User: The target is an anti-anti-sigma regulatory factor from Magnetococcaceae: MTFSDSGEIVVTQNDSETVIRVRGRFNVQQLFEVNNIRPSDQPNHSYIIDLTETEFLDSSGMGIILRLREQVSGTKENMVIRNARPGIRRLLETVQFDKLFTVL

The starting nanobody, numbered sequentially, is: QVQLVESGGGLVQPGGSLRLSCAASRSLSDMFQLGWYRQAPGKERESVASHLKGFGPVYADSVKGRFTISRDNAKNTVYLQMNSLKPEDTAVYYCTTLSMIDNRLSWGQGTQVTVSS

This is the structural model for those sequences.
């Protein structure tokens, strides 16, 4: 049994970017960790949600991603979602996250 | 599974208005996303409007200012008010929902909108 069933989140931040990596399941279990992400005062700061190791994303996970965008006063230009697997990529596009985030 | 039934399509002259309705078989409060897609003959299906829970409406650029998504929770019905219609809006319009309960995407069978003089 791997940790993918319960999800794991790693947040790293420097002056230019904050990278949020979620391994396994991106769901309600990540709410508290994402709520604790502090907005950067840096004017060109990027927020990157890295889904490379994300195996599952549901509506609660998508709601958390939207909450993060509001929390950091994000824009499509400084909010990036990257490396989603094809099924997750399609889900994001179906709900029009590609209008709110740069999806790579 | 959520069943979706669209209505309100028809033939209208350029500059006219139509209101599409989408009746859902389950409470709209159970949905993360309520949306409308369209597909014109020979073209890819494209998003038109979505309402995202906790966020609000998102519109395609081609319809901003002309189309408004709304809902009536008591009737489990989603609406698309379409004003200032153009021939380019001619398409089959589909209602979509993403359920928070089972994380399933549902589509209606579509309703035809034709904008022609």
């Amino acid at each position: 049994m791997t940790f993918s069933d319960s999800g794991e989140i790693v947040v790293t931040q420097n002056d230019s970017e904050t990278v949020i990596r979620v391994r396994g399941r991106f769901n309600v279990q990540q709410l508290f960790e994402v709520n604790n992400i502090r907005p950067s005062d840096q004017p060109n700061h990027s927020y990157i949600i890295d889904l490379t190791e994300t195996e599952f994303l549901d509506s609660s996970g998508m709601g958390i991603i939207l909450r993060l965008r509001e929390q950091v006063s994000g824009t499509k230009e400084n909010m990036v979602i990257r490396n989603a697997r094809p099924g997750i990529r399609r889900l994001l596009e179906t709900v029009q996250f590609d209008k709110l985030f740069t999806v790579l | 599974q959520v069943q979706l039934v669209e209505s309100g399509g028809g033939l209208v002259q350029p500059g006219g208005s139509l209101r599409l309705s989408c009746a859902a078989s389950r409470s709209l409060s159970d949905m993360f996303q309520l949306g409308w897609y369209r597909q014109a003959p020979g073209k890819e299906r494209e998003s038109v409007a979505s309402h995202l829970k906790g966020f609000g409406p998102v519109y395609a650029d081609s319809v901003k200012g002309r189309f408004t998504i709304s809902r009536d929770n008591a009737k489990n019905t989603v609406y698309l008010q379409m004003n200032s219609l153009k021939p380019e809006d001619t398409a089959v319009y589909y209602c979509t929902t993403l359920s928070m309960i089972d994380n399933r995407l549902s589509w209606g069978q579509g309703t035809q909108v034709t904008v022609s003089s």

Model: All structures and binding effects here are computed predictions, not measurements.

User: With binder Phe32 to Leu and Met100 to Lys, does the candidate retain less predicted affinity than the starting design?

Model: Yes, far less, so the starting design remains the incumbent. Phe32 in CDR1 lies against the target's Ser59, Met62, Leu66 and Phe97, while Met100 in CDR3 only grazes target Ser59. The candidate has no reliable docked position. Leucine may underfill that largely hydrophobic patch, though the added charge could also matter.

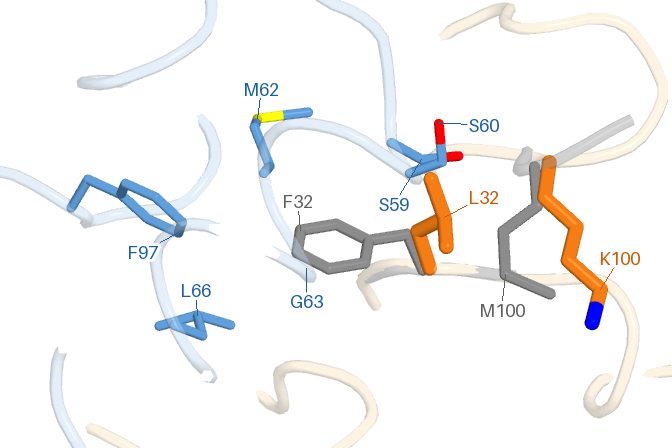
Phe32 to Leu and Met100 to Lys, overlaid on the earlier pose near target Ser59, Met62 and Phe97, with old side chains gray, new ones orange and target residues blue. The close-ups each come from a single predicted structure, whose polar contacts are dashed; some don't hold up in repeat predictions, and the text doesn't count them.

User: What's the predicted verdict on Gln33 to Ser with Ser99 to Asp?

Model: Unfavorable: weaker binding. The binder's Gln33 rests on target Val95, which the shorter serine hardly reaches. Its Ser99 has no lasting contact, and aspartate there only brushes target Ser59. A backbone hydrogen bond to target Gln96 also shifts from binder Ser50 to Val58. Poorer coverage of Val95 is a plausible cause.

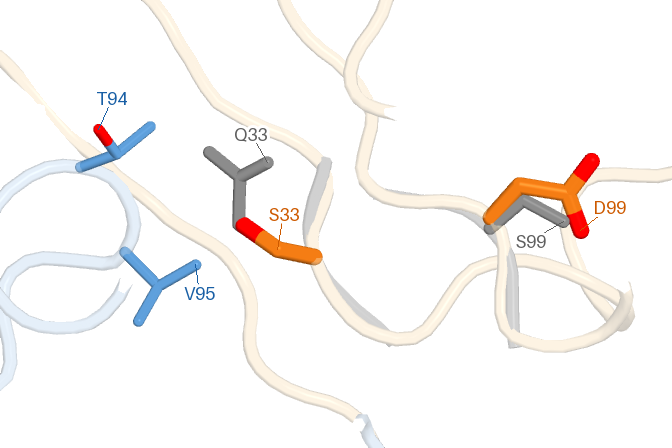
Gln33 to Ser and Ser99 to Asp, with target Thr94 and Val95.

User: In which direction do Phe32 to Ser and Ser50 to Tyr push predicted binding?

Model: Sharply downward, with no dependable model of the complex. Serine strips away the ring that covers target Met62, Leu66 and Phe97. In CDR2, a bulky tyrosine replaces the small Ser50, which hydrogen-bonds to target Gln96. Lost packing or crowding could each be responsible.

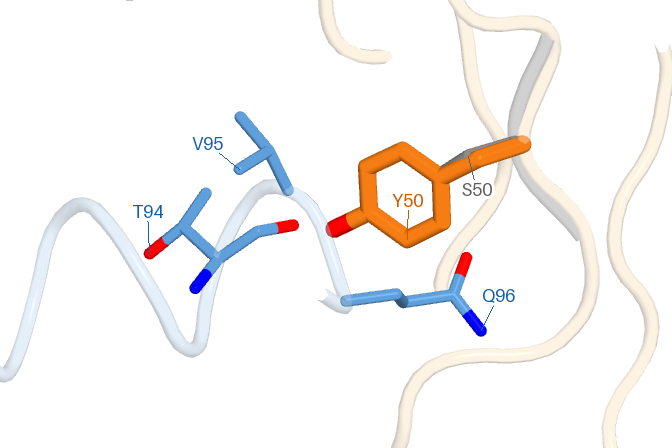
Ser50 to Tyr, overlaid on the earlier pose beside target Thr94, Val95 and Gln96.

User: Do Gln33 to Phe, Leu98 to Tyr and Leu105 to Phe leave less predicted affinity than the incumbent has?

Model: No, more, and this candidate becomes the incumbent. Phe33 keeps target Val95 and adds Gln96. In CDR3, Tyr98 extends from target Leu91 to Ser59 and Met62, and Phe105 spreads from target Thr94 to Leu91 and Val95.

The binder's Tyr37 gains a hydrogen bond to target Gln96, and its Asn103 gains one to target Ser59. Meanwhile, binder Ser50 loses its bonds to Gln96, and Val58 stops touching that residue. The broad rings probably bury more nonpolar surface, but no swap can take sole credit.

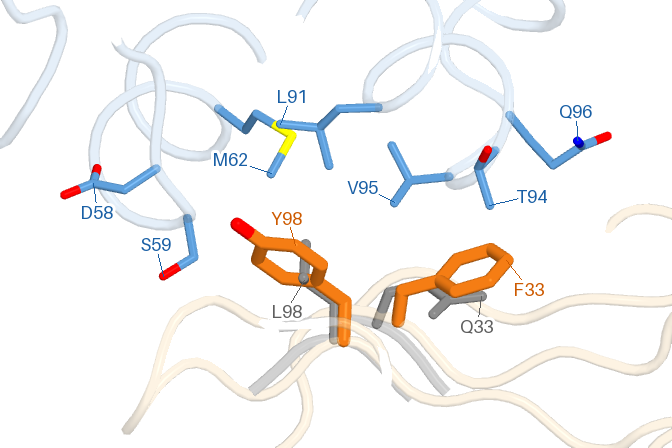
Leu98 to Tyr and Gln33 to Phe, with target Met62, Leu91, Val95 and Gln96.

User: What's the computed verdict on Tyr98 to Leu with Phe105 to Leu?

Model: Unfavorable: binding weakens. Leu98 merely skims target Met62, Leu91 and Val95, and Leu105 holds only Thr94, although binder Phe32 picks up target Gly63. Since Phe33 is still present, at least one of the CDR3 rings appears to contribute, and both are kept.

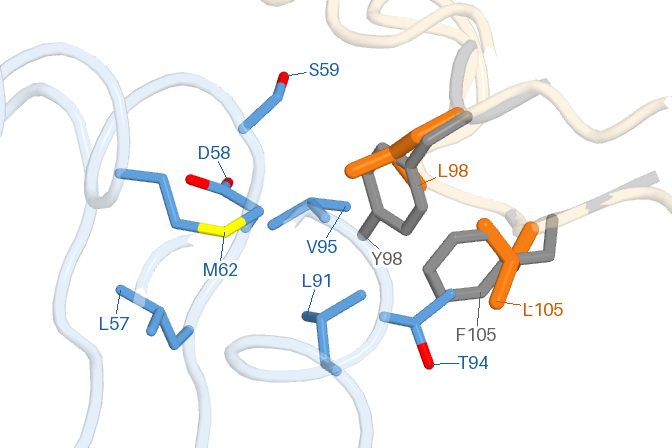
Tyr98 to Leu and Phe105 to Leu, with target Met62, Leu91, Thr94 and Val95.

User: Which way do Phe32 to Thr, Phe33 to Trp and Phe55 to Trp move modelled binding?

Model: Far downward, and no convincing pose emerges. Threonine is small and polar for the hydrophobic patch under binder Phe32. The tryptophans add bulk where Phe33 meets target Val95 and Gln96, and where Phe55 in CDR2 meets target Leu66 and Leu100. Their separate effects are unknown.

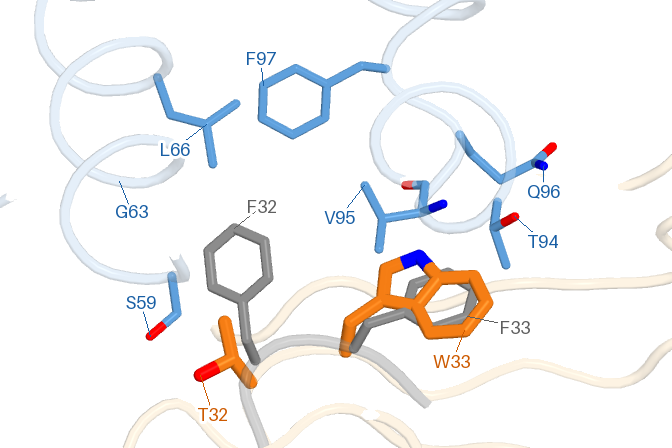
Phe33 to Trp and Phe32 to Thr, overlaid on the earlier pose near target Leu66, Val95 and Phe97.

User: Is less affinity predicted with Phe32 to Lys, Phe55 to Trp and Asn103 to Ser?

Model: Yes, much less, and the binder's placement is uncertain. Lysine would bring a charge to the nonpolar surface around target Met62 and Phe97, and tryptophan needs more room by Leu66 and Leu100. Serine may be too short to replace binder Asn103, which touches target Asp58 and hydrogen-bonds to Ser59.

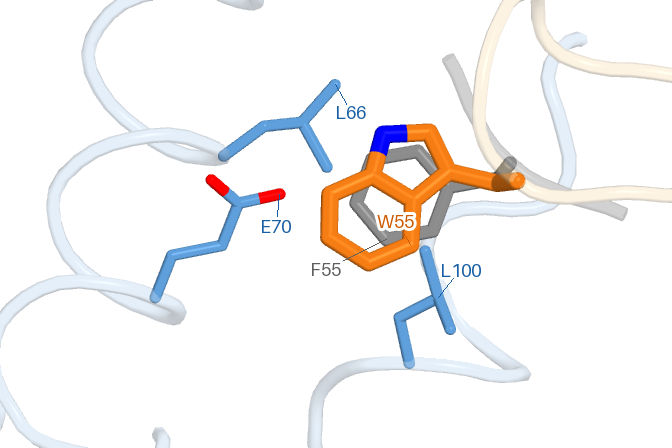
Phe55 to Trp, overlaid on the earlier pose beside target Leu66, Glu70 and Leu100.

User: What's the predicted verdict on Phe33 to Glu with Tyr98 to His?

Model: Strongly unfavorable: much weaker binding, without a trustworthy pose. Glutamate puts a charge where a ring covers target Val95, and histidine offers less nonpolar surface than tyrosine to target Met62 and Leu91. Both plausibly make the interface costlier to bury.

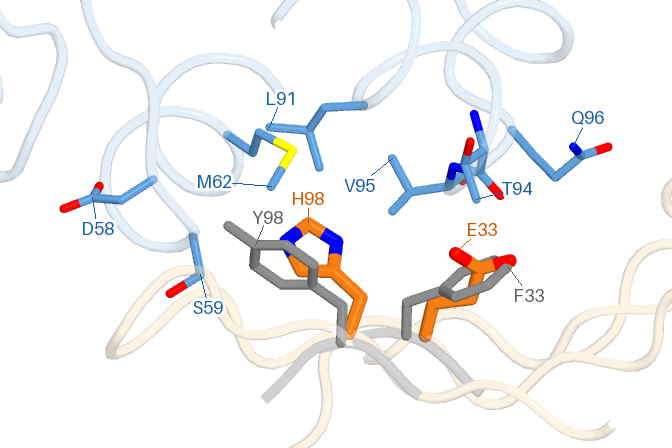
Tyr98 to His and Phe33 to Glu, overlaid on the earlier pose near target Met62, Leu91 and Val95.

User: Where do Phe33 to Trp and Phe55 to Leu push computed binding?

Model: Steeply downward. Trp33 stays on target Val95 and hydrogen-bonds to its backbone, but loses Gln96. Leu55 keeps target Leu100 and lets go of Leu66. Binder Ser50 takes over from Tyr37 in bonding to target Gln96. The new hydrogen bonds apparently fail to offset poorer packing, though the contacts hardly explain so large a drop.

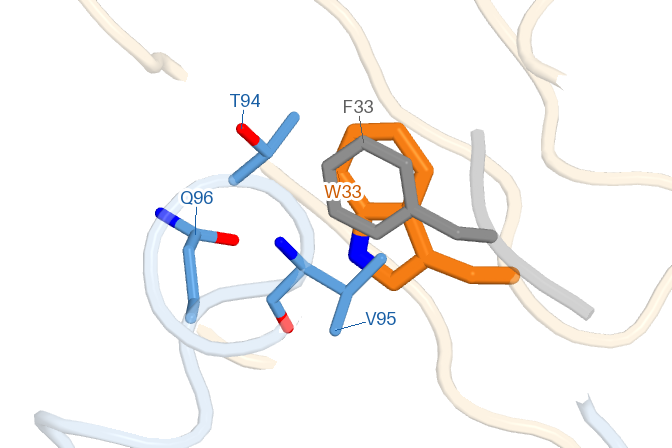
Phe33 to Trp, with target Thr94, Val95 and Gln96.

User: Does a candidate with Phe32 to Tyr, Phe55 to Tyr and Val58 to Ser retain less predicted affinity?

Model: Yes, far less, and it finds no clear pose. The tyrosines keep their rings but add hydroxyls around target Leu66, while serine removes the nonpolar side chain resting on target Lys99. A buried hydroxyl without a partner is costly, which may be the difficulty at binder position 32.

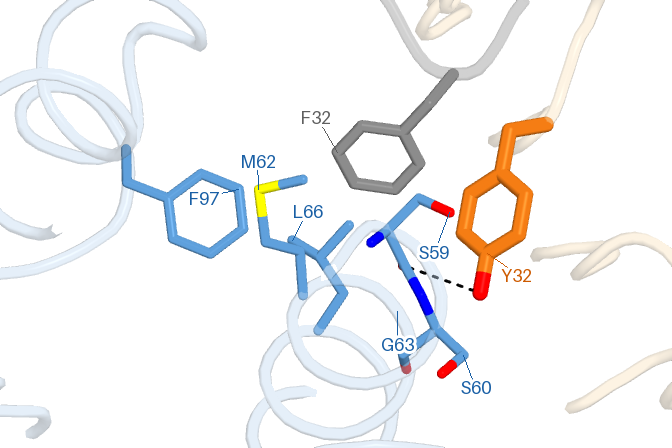
Phe32 to Tyr, with target Ser59, Met62, Gly63, Leu66 and Phe97.

User: What's the modelled verdict on Phe32 to Tyr, Phe33 to Tyr and Phe55 to Tyr?

Model: Very unfavorable: far weaker binding, again with no credible pose. Binder Val58 is intact this time, so added hydroxyls alone are enough to cause the loss. The surface spanning target Met62, Leu66, Val95 and Phe97 seems unable to accept them all together.

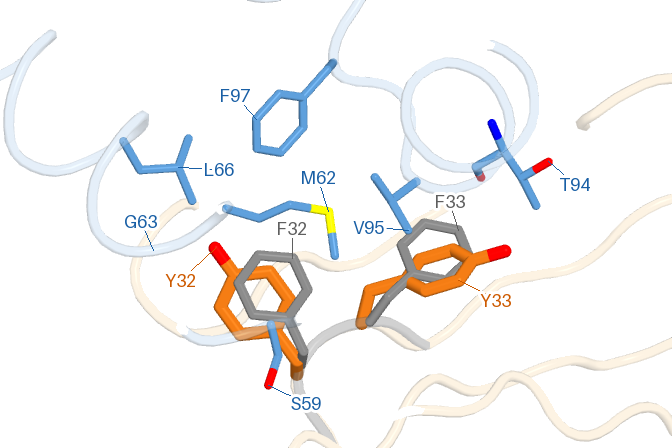
Phe32 to Tyr and Phe33 to Tyr, overlaid on the earlier pose near target Met62, Val95 and Phe97.

User: In which direction do Phe33 to Arg and Tyr98 to Trp push predicted binding?

Model: Well downward, leaving the docking unresolved. Arginine, like glutamate earlier, brings charge toward target Val95. Tryptophan may be too wide for tyrosine's place against target Ser59, Met62 and Leu91. Either could disrupt the fit.

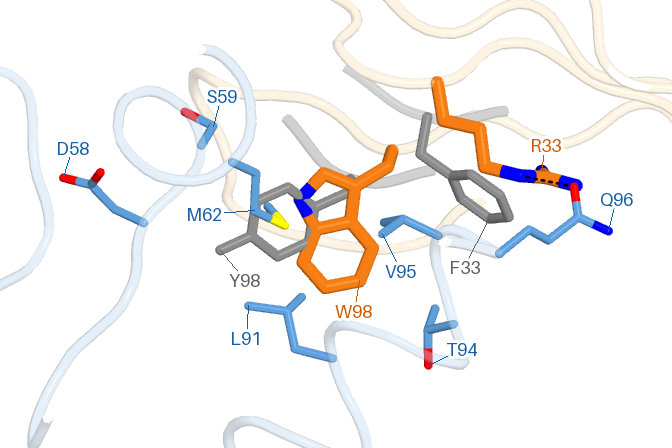
Tyr98 to Trp and Phe33 to Arg, with target Met62, Leu91, Val95 and Gln96.

User: Do Phe32 to Asn and Asn103 to His leave less expected affinity?

Model: Yes, much less, with no settled pose. Asparagine is a small, polar substitute for the ring on target Leu66 and Phe97, and histidine may not reproduce the hydrogen bonds to target Ser59. Every replacement of binder Phe32 so far accompanies a large loss, though always alongside other swaps.

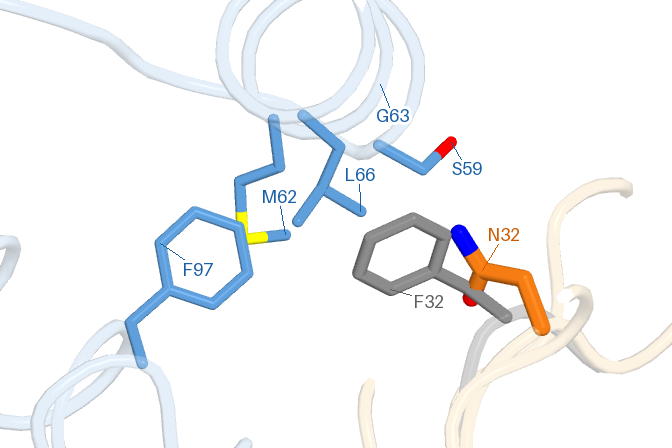
Phe32 to Asn, overlaid on the earlier pose near target Met62, Leu66 and Phe97.

User: What's the predicted verdict on Phe33 to His with Phe55 to Tyr?

Model: Indifferent: no real change, so the incumbent stays. His33 keeps target Val95 but not Gln96, and Tyr55 keeps target Leu100 but not Leu66. Binder Ser50 regains its hydrogen bonds to Gln96 and Val58 touches it again, while Tyr37 loses its bond there. These shifts may roughly cancel. Tyr55 seems tolerable here, which casts more suspicion on Tyr32 in the earlier tyrosine candidates.

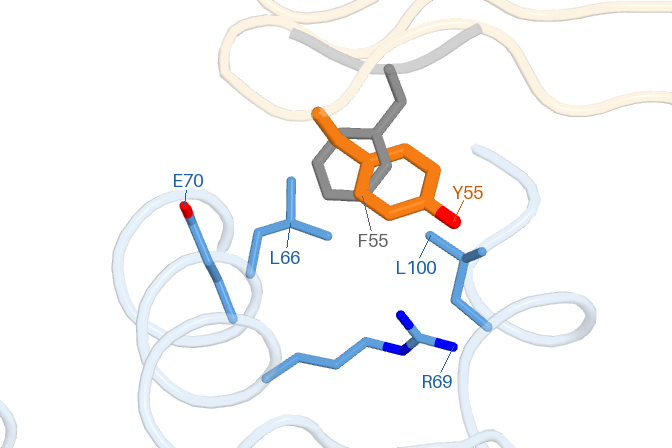
Phe55 to Tyr, with target Leu66, Arg69, Glu70 and Leu100.

User: Which way do Val58 to Ile and Asn103 to Asp move computed binding?

Model: Upward, making this the new incumbent. Ile58 rests on target Lys99 as valine does, with a little more nonpolar bulk. Asp103 preserves asparagine's shape, its contact with target Asp58 and its hydrogen bonds to the backbone and side chain of Ser59. Charged aspartate may accept those bonds more strongly, but it also sits near the like-charged Asp58, and binder Phe55 slips off target Leu66. The contacts don't clearly explain the gain.

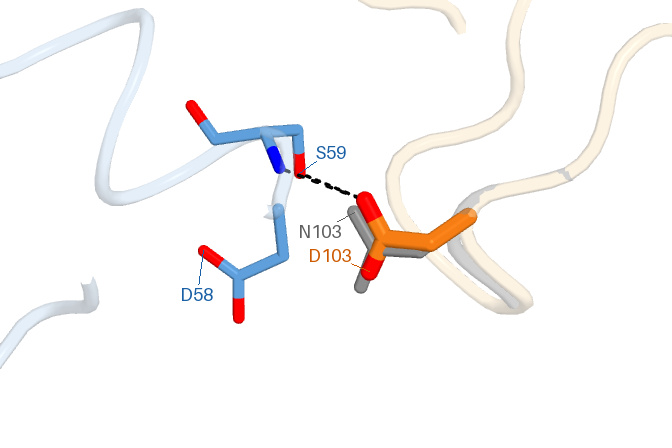
Asn103 to Asp, with target Asp58 and Ser59.

User: With Leu52 to Ile, Asp103 to His and Phe105 to Val, is less affinity predicted?

Model: Yes, far less. Ile52 in CDR2 keeps target Phe97 but loses Leu66. His103 gives up the hydrogen bonds to target Ser59 and scarcely meets Asp58. Val105 retains target Thr94 but loses Leu91 and Val95. Binder Phe33 gains Thr94, presumably too little to offset such widespread losses.

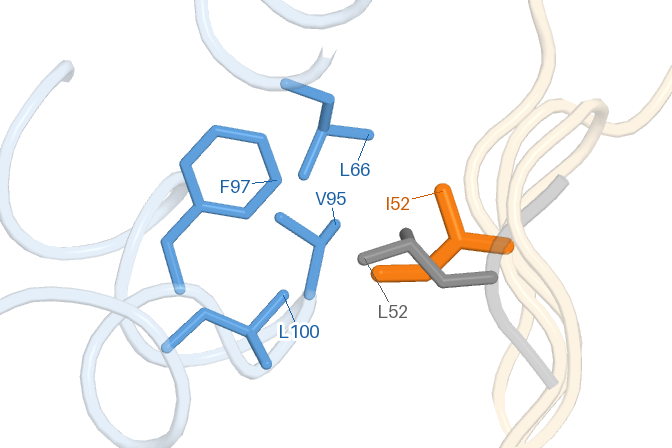
Leu52 to Ile, with target Leu66, Val95, Phe97 and Leu100.

User: What's the modelled verdict on Leu52 to Gly with Phe55 to Tyr?

Model: Favorable: stronger binding, and the candidate becomes the incumbent. Glycine gives up leucine's contacts with target Leu66 and Phe97. Tyr55 takes over both, keeps target Leu100 and hydrogen-bonds to the backbone of target Val95. Binder Phe33 also gains target Thr94. With Leu52 present, the earlier Tyr55 reaches only Leu100, so removing the leucine probably makes room for the ring and lets its hydroxyl find a partner.

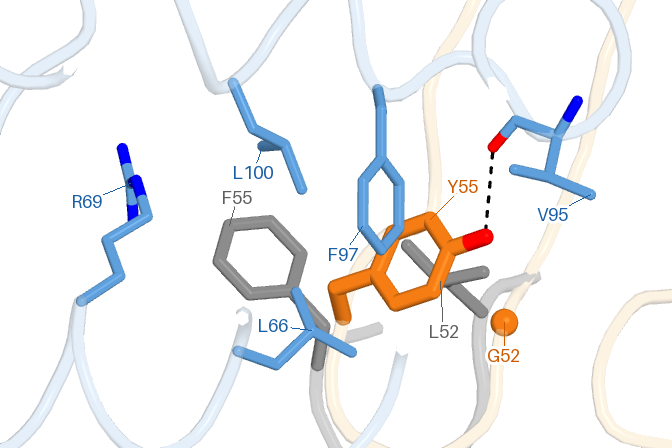
Phe55 to Tyr and Leu52 to Gly, with target Leu66, Val95, Phe97 and Leu100.

User: Which design is best overall?

Model: The current incumbent, which has a confidently modelled interface and is predicted to bind far better than the start. It carries Gln33 to Phe, Leu52 to Gly, Phe55 to Tyr, Val58 to Ile, Leu98 to Tyr, Asn103 to Asp and Leu105 to Phe.

Its sequence is: QVQLVESGGGLVQPGGSLRLSCAASRSLSDMFFLGWYRQAPGKERESVASHGKGYGPIYADSVKGRFTISRDNAKNTVYLQMNSLKPEDTAVYYCTTYSMIDDRFSWGQGTQVTVSS

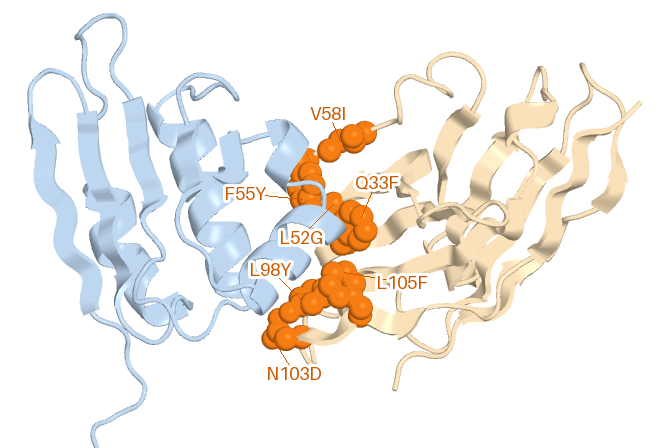
The whole final complex, with the target pale blue, the binder pale orange and side chains that differ from the start as orange spheres.

User: What does this target want from a binder?

Model: The predictions favor aromatic rings over its hydrophobic helical surface. Binder Phe32 covers target Met62, Leu66 and Phe97, while Phe33, Tyr98 and Phe105 together cover Met62, Leu91, Thr94 and Val95. Tyr55, paired with Gly52, reaches target Leu66, Phe97 and Leu100, and Ile58 rests on target Lys99.

Polar groups suit places with partners: binder Asp103 bonds to target Ser59, framework residues Tyr37 and Ser47 bond to target Gln96, and Tyr37 also bonds to the Thr94 backbone.

The predictions argue against replacing binder Phe32, placing charge at 33, shrinking 98 and 105, using tryptophan at 33, 55 or 98, or putting histidine at 103. Because the swaps always come in groups, each of these preferences is an inference.